User: The target is a DUF1311 domain-containing protein: MNARDSTCRNIVVTAELVQCLNQALKASDTKLNQTYAQVKSLLSPEDRRALTHAQQLWIQYRDANCKAEYNLYGGGSGGPPTHLACLEAETRARDASLKRSFGWLQEKAGS
The starting antibody Fv is: VH: EVQLVESGGGLVQPGGSLRLSCAASGFDIFSGPTHWVRQAPGKGLEWVAAIDPALGATYYADSVKGRFTISADTSKNTAYLQMNSLRAEDTAVYYCSRFIRTIGEAVWGQGTLVTVSS VL: DIQMTQSPSSLSASVGDRVTITCRASQDISNDLAWYQQKPGKAPKLLIYSADTLGSGVPSRFSGSRSGTDFTLTISSLQPEDFATYYCQQDYTPPWTFGQGTKVEIK

A model of the two together, with the target as the first chain:
């Protein structure tokens, strides 16, 4: 369960947990976009367009996957923190994937 | 492509009501906050309301609390702003917006004009 | 509510000038500040988010910085298309308030 793997895992009050997870999501989202922008800056215009398309598909995947997980809670109070934790975890996974797939571009450029 | 389109603006008398719509495409409004922002003629931007459907959370500016209600129909990927007890100072262009932080894009609609006048 | 105080309210500048606009938050907002550009009759356009991160497709002459609760938008060399009104907005906590705006005009 993504909430148990979060830095927010010890928070028991739902409102406080949701606040913590929302802040964690903001941080992960920003880090991902920084990685994404850096990778794009090293690509040709054609390769940049291909990565842009991939990122758009990934956003749709993240939204759909995390909505599916949310729906398992049937509107219960566990839904909101589970959804935020899913978004946050998927975002961290995408950041790692970009670094794995494209990180060599920065090393090649001598950064 | 990500897009927002507002509709439902028009001329209404003080005390009247209007319902604005914000239709989204290219992303799911379920997964984050959708905002309403207004701008009175010759004035700056004023945040009005937001809804985060997954959180079940709604937020309002003090100037509109009790008069405006934000809602969403996630099956239609559309947010709504129900505006009741309208006042002359509610006259503005109303925008809806969504920030997609993972790609560094803020999506804004074209705006819909609401005029509250006798 | 977090108040966002922009300065100056307006300024006059020439093409090629370095322009600096300041926004101060009434409390700590971390890096959760965005800068928007707006031209008459148009929707706002995102320039900077997270205090210093360039929005998609925004020219590199725009930059943002933070010192505590003071945030700065800088245009390194003003271009004719940069004459507009600029707004800051905090996205730290609702209500997600805007600054009053700064109008940048031709000298």
């Amino acid at each position: 369960m993504n909430a148990r793997d979060s830095t927010c895992r010890n928070i028991v009050v739902t409102a406080e947990l949701v606040q913590c997870l929302n802040q964690a999501l903001k941080a992960s989202d920003t880090k991902l976009n920084q990685t994404y922008a850096q990778v794009k800056s090293l690509l040709s215009p054609e390769d940049r367009r291909a990565l842009t398309h991939a990122q758009q598909l990934w956003i749709q995947y993240r939204d759909a996957n995390c909505k599916a997980e949310y729906n398992l809670y049937g509107g219960g109070s566990g839904g909101p923190p589970t959804h935020l934790a899913c978004l946050e975890a998927e975002t961290r996974a995408r950041d790692a994937s970009l670094k794995r797939s494209f990180g060599w571009l920065q090393e090649k450029a001598g950064s | 492509e990500v897009q927002l389109v507002e509709s439902g603006g028009g001329l209404v008398q003080p005390g009247g009501s209007l319902r604005l719509s914000c239709a989204a495409s290219g992303f799911d409004i379920f997964s984050g906050p959708t905002h309403w922002v207004r701008q009175a003629p010759g004035k700056g931007l004023e945040w009005v309301a937001a809804i985060d459907p997954a959180l079940g959370a709604t937020y309002y500016a003090d100037s509109v609390k009790g008069r405006f209600t934000i809602s969403a129909d996630t099956s239609k990927n559309t947010a709504y702003l129900q505006m009741n007890s309208l006042r002359a100072e509610d006259t503005a262009v109303y925008y809806c917006s969504r920030f997609i932080r993972t790609i560094g894009e803020a999506v804004w609609g074209q705006g819909t004009l609401v005029t509250v006048s006798s | 509510d977090i108040q966002m105080t922009q300065s100056p309210s307006s300024l006059s500048a020439s093409v090629g000038d370095r322009v600096t606009i300041t926004c101060r938050a009434s409390q700590d907002i971390s890096n959760d500040l965005a800068w928007y550009q707006q031209k008459p009759g148009k929707a706002p356009k995102l320039l900077i988010y997270s205090a210093d991160t360039l929005g998609s497709g925004v020219p590199s002459r725009f930059s943002g910085s933070r010192s505590g609760t003071d945030f700065t938008l800088t245009i390194s060399s003003l271009q004719p298309e940069d004459f507009a009104t600029y707004y800051c907005q905090q996205d730290y906590t609702p209500p997600w308030t805007f600054g009053q705006g700064t109008k940048v005009e031709i000298k």

Advisor: Every structure and outcome here reflects a computed view of the interface, not a laboratory measurement.

User: Numbering sequentially along the heavy chain (HC) and light chain (LC), is HC R101K/I103L predicted to be the better binder?

Advisor: No, it is predicted worse. In CDR-H3, HC R101 lies against target K26, D29 and T30, whereas lysine hydrogen-bonds to T30 and makes a backbone bond with N33. Leucine at HC 103 keeps target I59 but trades Y36 for Q55 and Q56. Backbone bonds from HC G104 and LC D91 to the target also disappear.

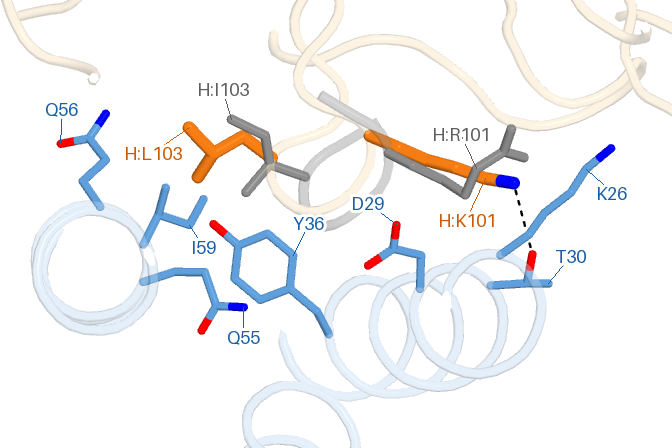
HC R101K/I103L, with old side chains gray, new ones orange, and target residues including K26, T30, Y36 and I59 blue. Here and below, any dashes link polar atoms that lie close in one sampled model; some don't hold up in repeat predictions, and the text doesn't count them.

User: Is binding preserved with HC R101K alone?

Advisor: No, predicted binding is reduced, and the mutant has no reliable pose. Arginine's packing along target K26, D29 and T30 may be worth keeping in this setting, despite the like charge on K26.

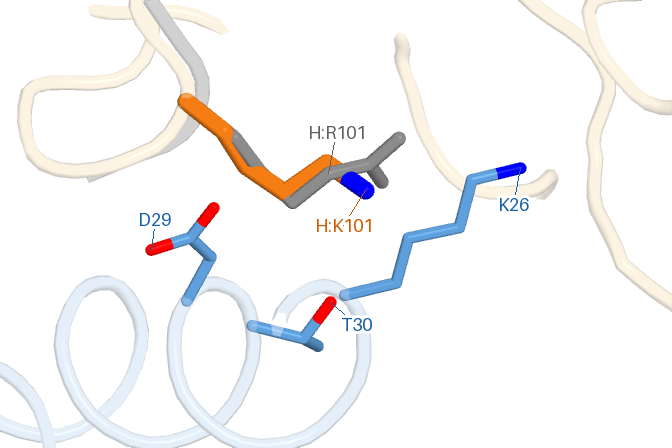
HC R101K beside target K26, D29 and T30.

User: How does HC R101Y/T102S fare against the parent sequence?

Advisor: It fares worse in the prediction. Of arginine's partners, tyrosine retains only target D29, while serine at HC 102 keeps target L32 and W58 but loses D29. HC I103 gains target Q55, apparently too little to offset the thinner packing.

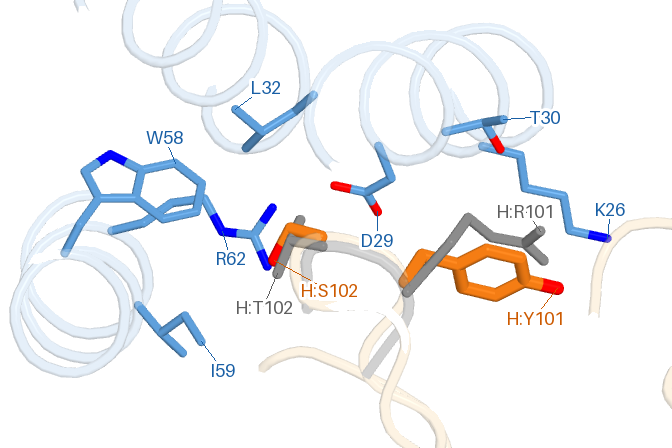
HC R101Y/T102S with target K26, D29, L32 and W58.

User: HC S31T/L55I: good idea or bad idea for binding?

Advisor: Bad idea; predicted binding drops sharply. In the parent sequence, HC S31 in CDR-H1 hydrogen-bonds to target D63, and HC L55 in CDR-H2 rests on target L84. Both replacements branch next to the backbone and might fit poorly, but the mutant cannot be placed with confidence.

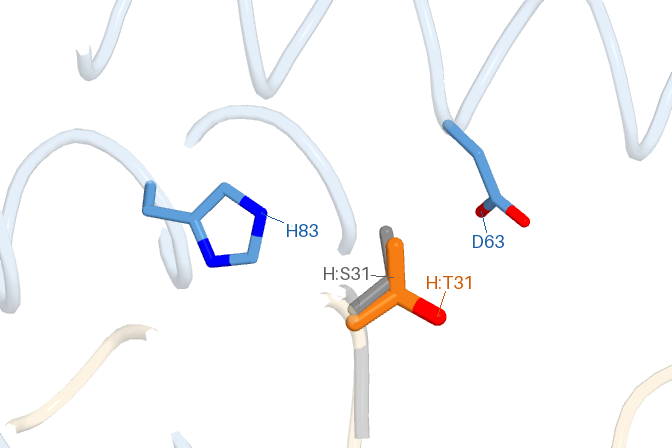
HC S31T near target D63 and H83.

User: What is the expected affinity change for HC D28A/R101K?

Advisor: A large decrease, with no dependable pose. Alanine cannot form the salt bridge between HC D28, in CDR-H1, and target K67. Since HC R101K alone costs less, that charge pair probably matters.

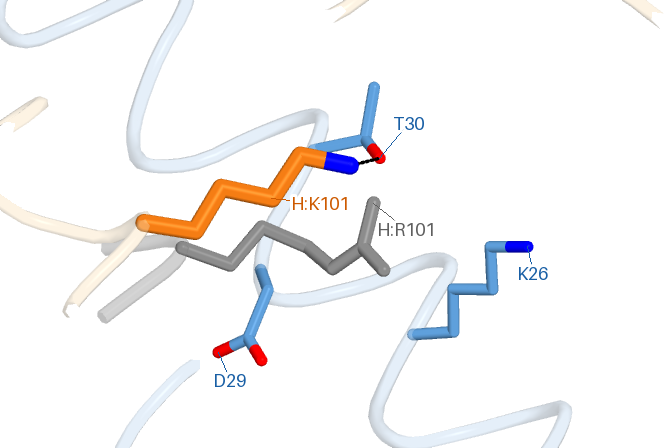
The HC R101K change of this pair, with target K26, D29 and T30.

User: Is HC F30Y/S31E predicted to bind better?

Advisor: No, it is predicted far worse, and its placement is uncertain. HC F30 nestles against target K67, Y70 and H83, where an added hydroxyl may not fit. Glutamate at HC 31 would replace the hydrogen bond to target D63 with a likely repulsion between acids.

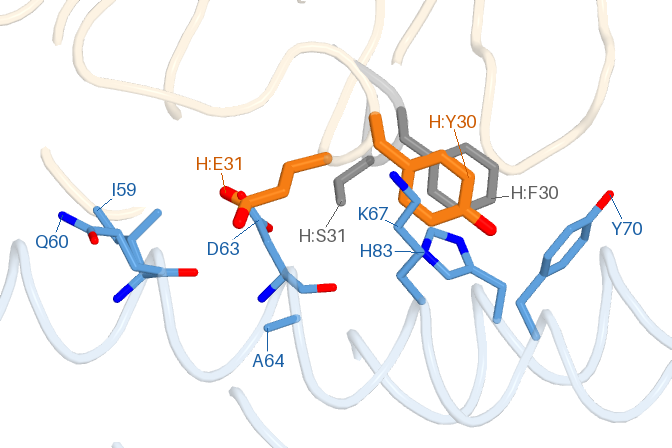
HC F30Y/S31E laid onto the parent sequence's pose, near target D63, K67, Y70 and H83.

User: Does binding survive HC D28W/F30Y?

Advisor: It is predicted to be greatly reduced. Tryptophan removes the charge that pairs with target K67, and tyrosine alters the ring touching K67, Y70 and H83. No trustworthy pose emerges, and the two effects cannot be separated.

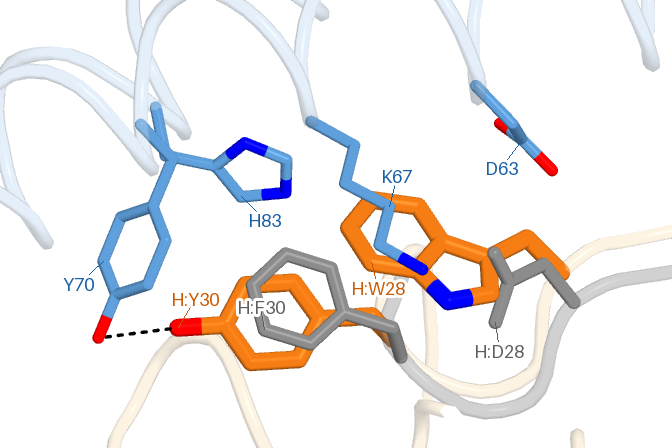
HC D28W/F30Y with target D63, K67, Y70 and H83.

User: How does HC S31K compare with the parent sequence?

Advisor: It is predicted to fare far worse. Lysine might seem a natural partner for target D63, yet the mutant finds no convincing pose. The spot where serine bonds to D63 probably has little room for a long, charged side chain.

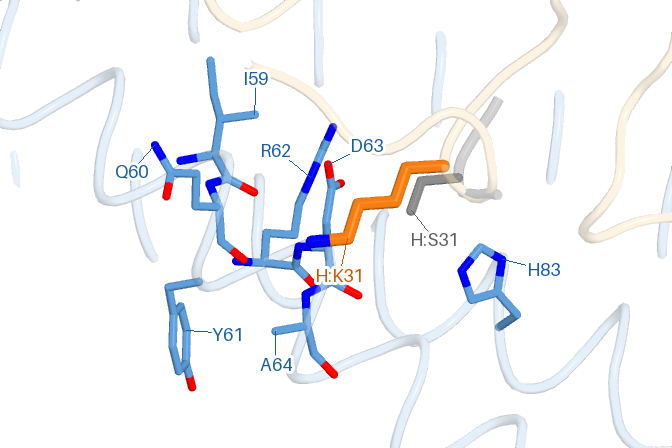
HC S31K laid onto the parent sequence's pose, among target I59, Q60, R62 and D63.

User: Is HC S31M a good or bad idea for binding?

Advisor: A bad one; modelled binding drops. Methionine touches target D63 and H83 but gives up serine's hydrogen bond. HC D28 also loses target D63, and HC T102 exchanges target D29 and L32 for I59, suggesting that the extra bulk shifts the wider fit.

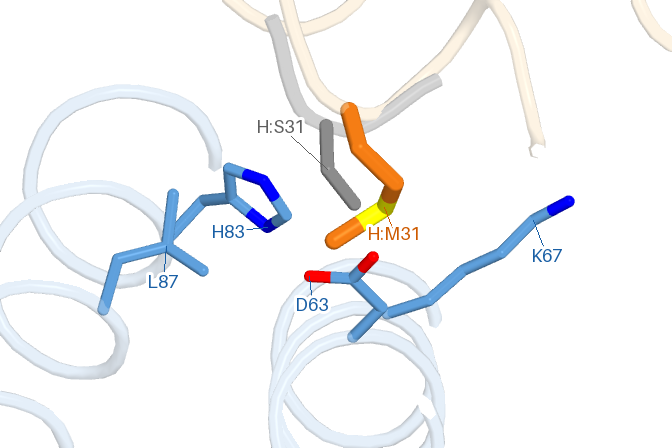
HC S31M with target D63, K67, H83 and L87.

User: What affinity change is expected from HC R101Y/I103L?

Advisor: A decrease. Tyrosine keeps target K26 and D29 but loses T30, and leucine keeps target I59 but loses Y36. LC D91 gains a salt bridge to target K26, which seemingly does not repay the lost packing.

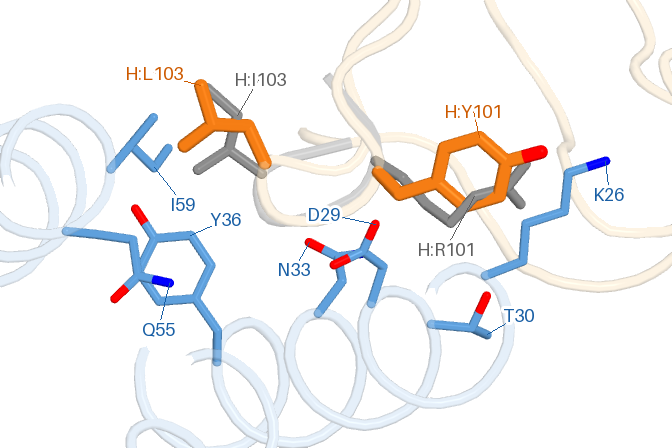
HC R101Y/I103L beside target K26, D29, Y36 and I59.

User: Is HC R101A predicted to be the better binder?

Advisor: No, it is predicted worse, with no reliable placement. Alanine removes the positive charge near target K26, but also the long side chain that reaches K26, D29 and T30. That reach may be worth more than relief from the repulsion.

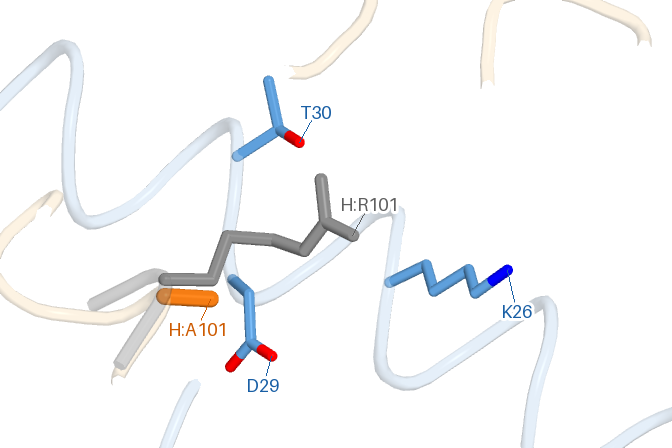
HC R101A near target K26, D29 and T30.

User: Is binding preserved in HC T102A?

Advisor: It is predicted to be preserved and improved, so this mutant becomes the parent sequence. Alanine keeps target D29 and W58 while releasing L32. HC I103 gains target Q55, and LC Y49 gains target T30. A small nonpolar side chain may let the loop settle better against the target's helices.

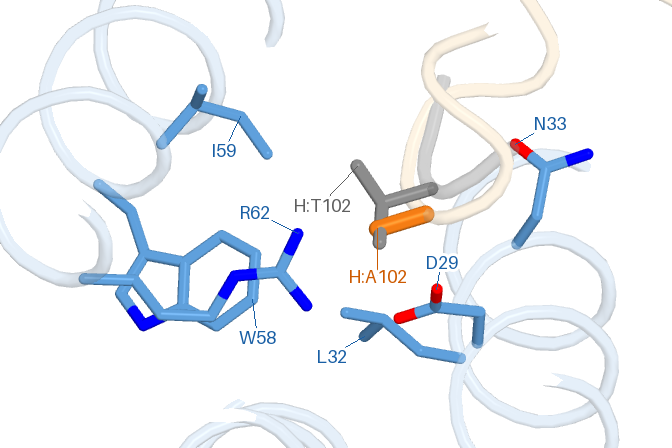
HC T102A with target D29, L32, N33 and W58.

User: How does HC R101K/I103L fare on this new parent sequence?

Advisor: It fares worse here too, by prediction. Lysine leaves target K26, keeps D29 and adds a backbone bond with N33, while HC G104 loses its own bond to that residue. Leucine swaps target Y36 for Q56, hinting that isoleucine's shape suits the site better.

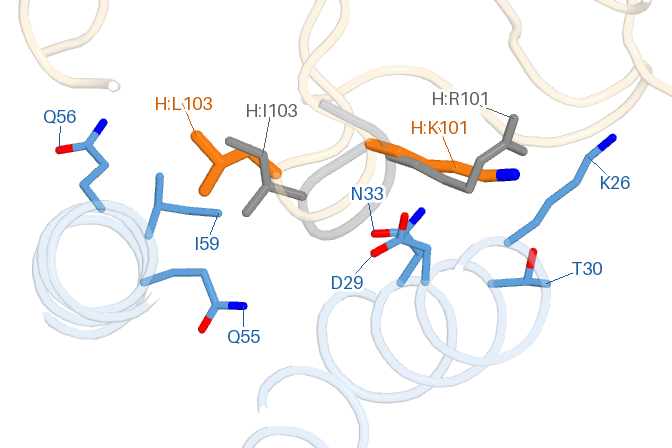
HC R101K/I103L among target D29, N33, Q55, Q56 and I59.

User: HC F30N/LC L54F: good idea or bad?

Advisor: Bad idea; computed binding falls. Asparagine only grazes target K67, Y70 and H83, which the phenylalanine ring covers, although HC A54 gains contact with Y70. LC 54, in CDR-L2, hardly reaches target N33 with either side chain, so the missing HC ring is the likelier cause.

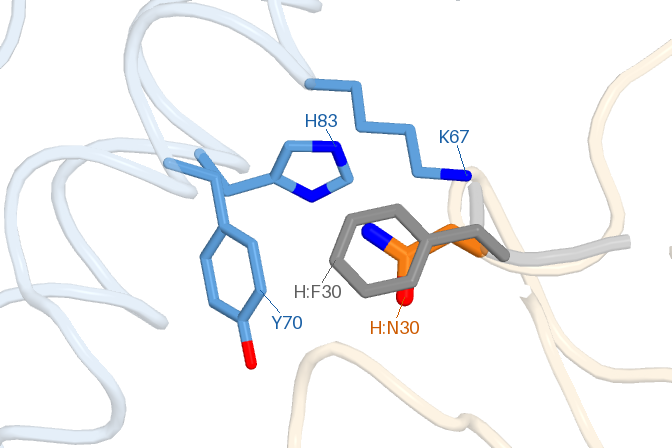
HC F30N facing target K67, Y70 and H83.

User: What should happen to affinity with HC S31H/R101K?

Advisor: A large decrease is expected. Histidine hydrogen-bonds to target H83 and the backbone of D63, and lysine trades packing against target K26 for bonds with T30 and N33. However, HC D28 loses its hold on target D63, and HC L55 leaves target P80. Bulk at HC 31 may displace its neighbours, though the contacts do not fully explain so large a drop.

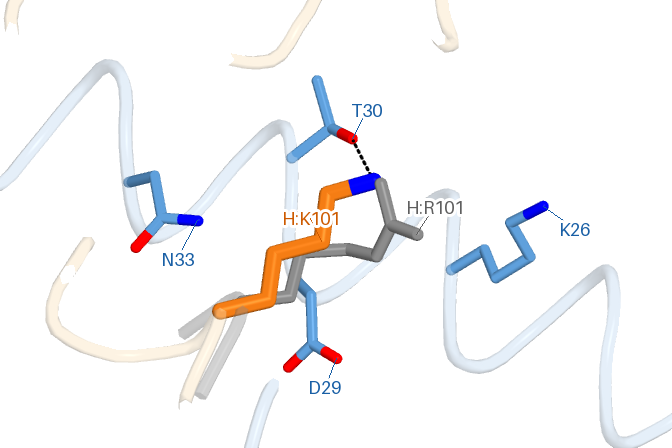
HC R101K with target K26, D29, T30 and N33.

User: Is HC A54P/LC Y49S predicted to be the better binder?

Advisor: Yes, it is predicted better, and both changes join the parent sequence. Proline keeps alanine's contact with target H83 and may stiffen CDR-H2. In the LC framework, serine retains the hydrogen bond to target N33 but sheds tyrosine's packing against T30 and N33, while LC T53 gains contact with N33. HC S31 now touches target D63 without a hydrogen bond, and HC D28 lets go of it. Neither change can be credited alone.

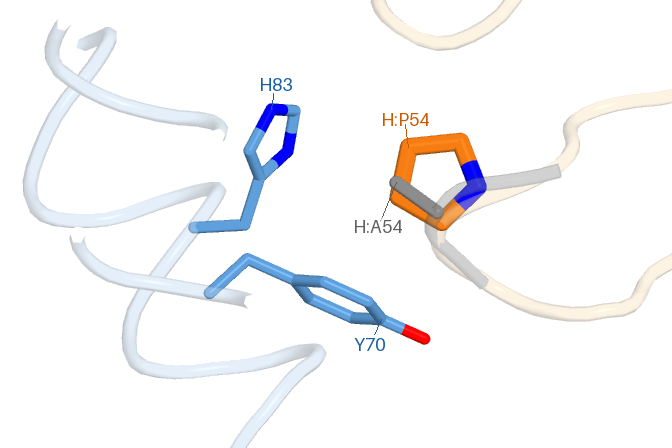
HC A54P beside target Y70 and H83.

User: Is binding preserved with HC I100F/R101K?

Advisor: Preserved and improved, according to the prediction, so both changes are carried forward. Phenylalanine rests on target I59, as isoleucine does. Lysine keeps target D29 and avoids arginine's close approach to the like-charged K26. HC R98 gains a salt bridge to target D63, albeit near target R62, and HC I103 gains target W58, while HC F30 loses target H83. Since R101K alone hurts the starting design, the benefit may come from phenylalanine or from the changed surroundings.

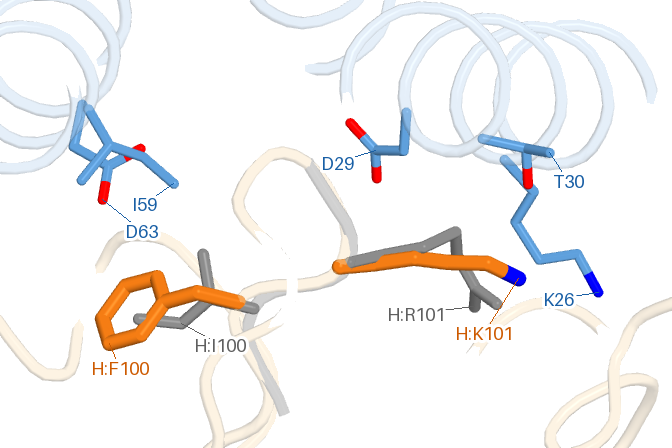
HC I100F/R101K with target K26, D29, I59 and D63.

User: How does HC K101Y/I103L fare against the parent sequence?

Advisor: Far worse, in the prediction. Tyrosine adds target K26 to the D29 contact, but leucine keeps only target Q55 and I59, losing Y36, Q56 and W58. The salt bridge from HC R98 to target D63 and the hydrogen bond from HC E105 to target Q56 also vanish, suggesting that CDR-H3 sits less snugly.

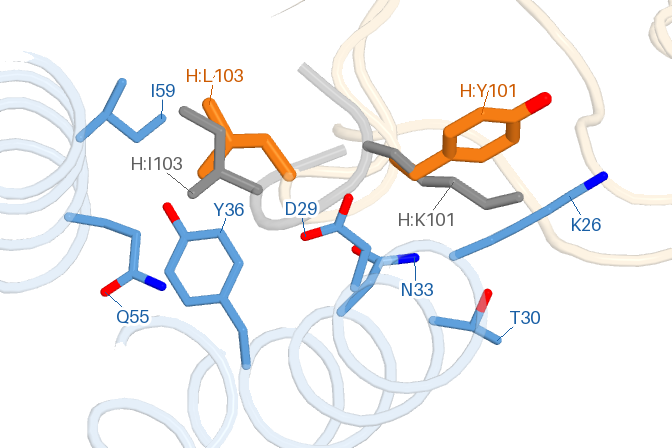
HC K101Y/I103L near target K26, D29, Y36, Q55 and I59.

User: Which design is best overall?

Advisor: The one carrying HC A54P/I100F/R101K/T102A and LC Y49S. It is predicted to bind far better than the start, with a confidently modelled interface.

Its sequence is: VH: EVQLVESGGGLVQPGGSLRLSCAASGFDIFSGPTHWVRQAPGKGLEWVAAIDPPLGATYYADSVKGRFTISADTSKNTAYLQMNSLRAEDTAVYYCSRFFKAIGEAVWGQGTLVTVSS VL: DIQMTQSPSSLSASVGDRVTITCRASQDISNDLAWYQQKPGKAPKLLISSADTLGSGVPSRFSGSRSGTDFTLTISSLQPEDFATYYCQQDYTPPWTFGQGTKVEIK

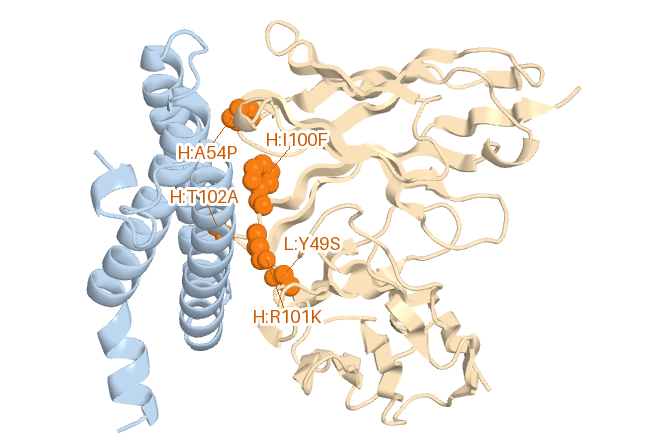
The whole final complex, with the target pale blue, the binder pale orange and side chains that differ from the start as orange spheres.

User: What does this target want from a binder?

Advisor: The predictions favor a CDR-H3 fitted closely to the target's helices: isoleucine at HC 103 against target Y36, W58 and I59, and a small alanine at HC 102 against target D29 and W58. Phenylalanine at HC 100 with lysine at HC 101 is favored as a pair, as is proline at HC 54 with serine at LC 49.

Around that core, they favor acids facing the target's lysines, HC D28 for K67 and LC D32 for K26, with HC R98 pairing with target D63. HC 30 suits a phenylalanine ring against target K67 and Y70, HC 31 a small serine beside target D63, and HC L55 supplies nonpolar contact with target P80 and L84.

They disfavor larger residues at HC 31 and trimming HC 101 to alanine. Mutants with leucine at HC 103, tyrosine at HC 101, or a replacement for HC D28 or F30 are also consistently predicted to bind less well, although those changes appear only in combinations.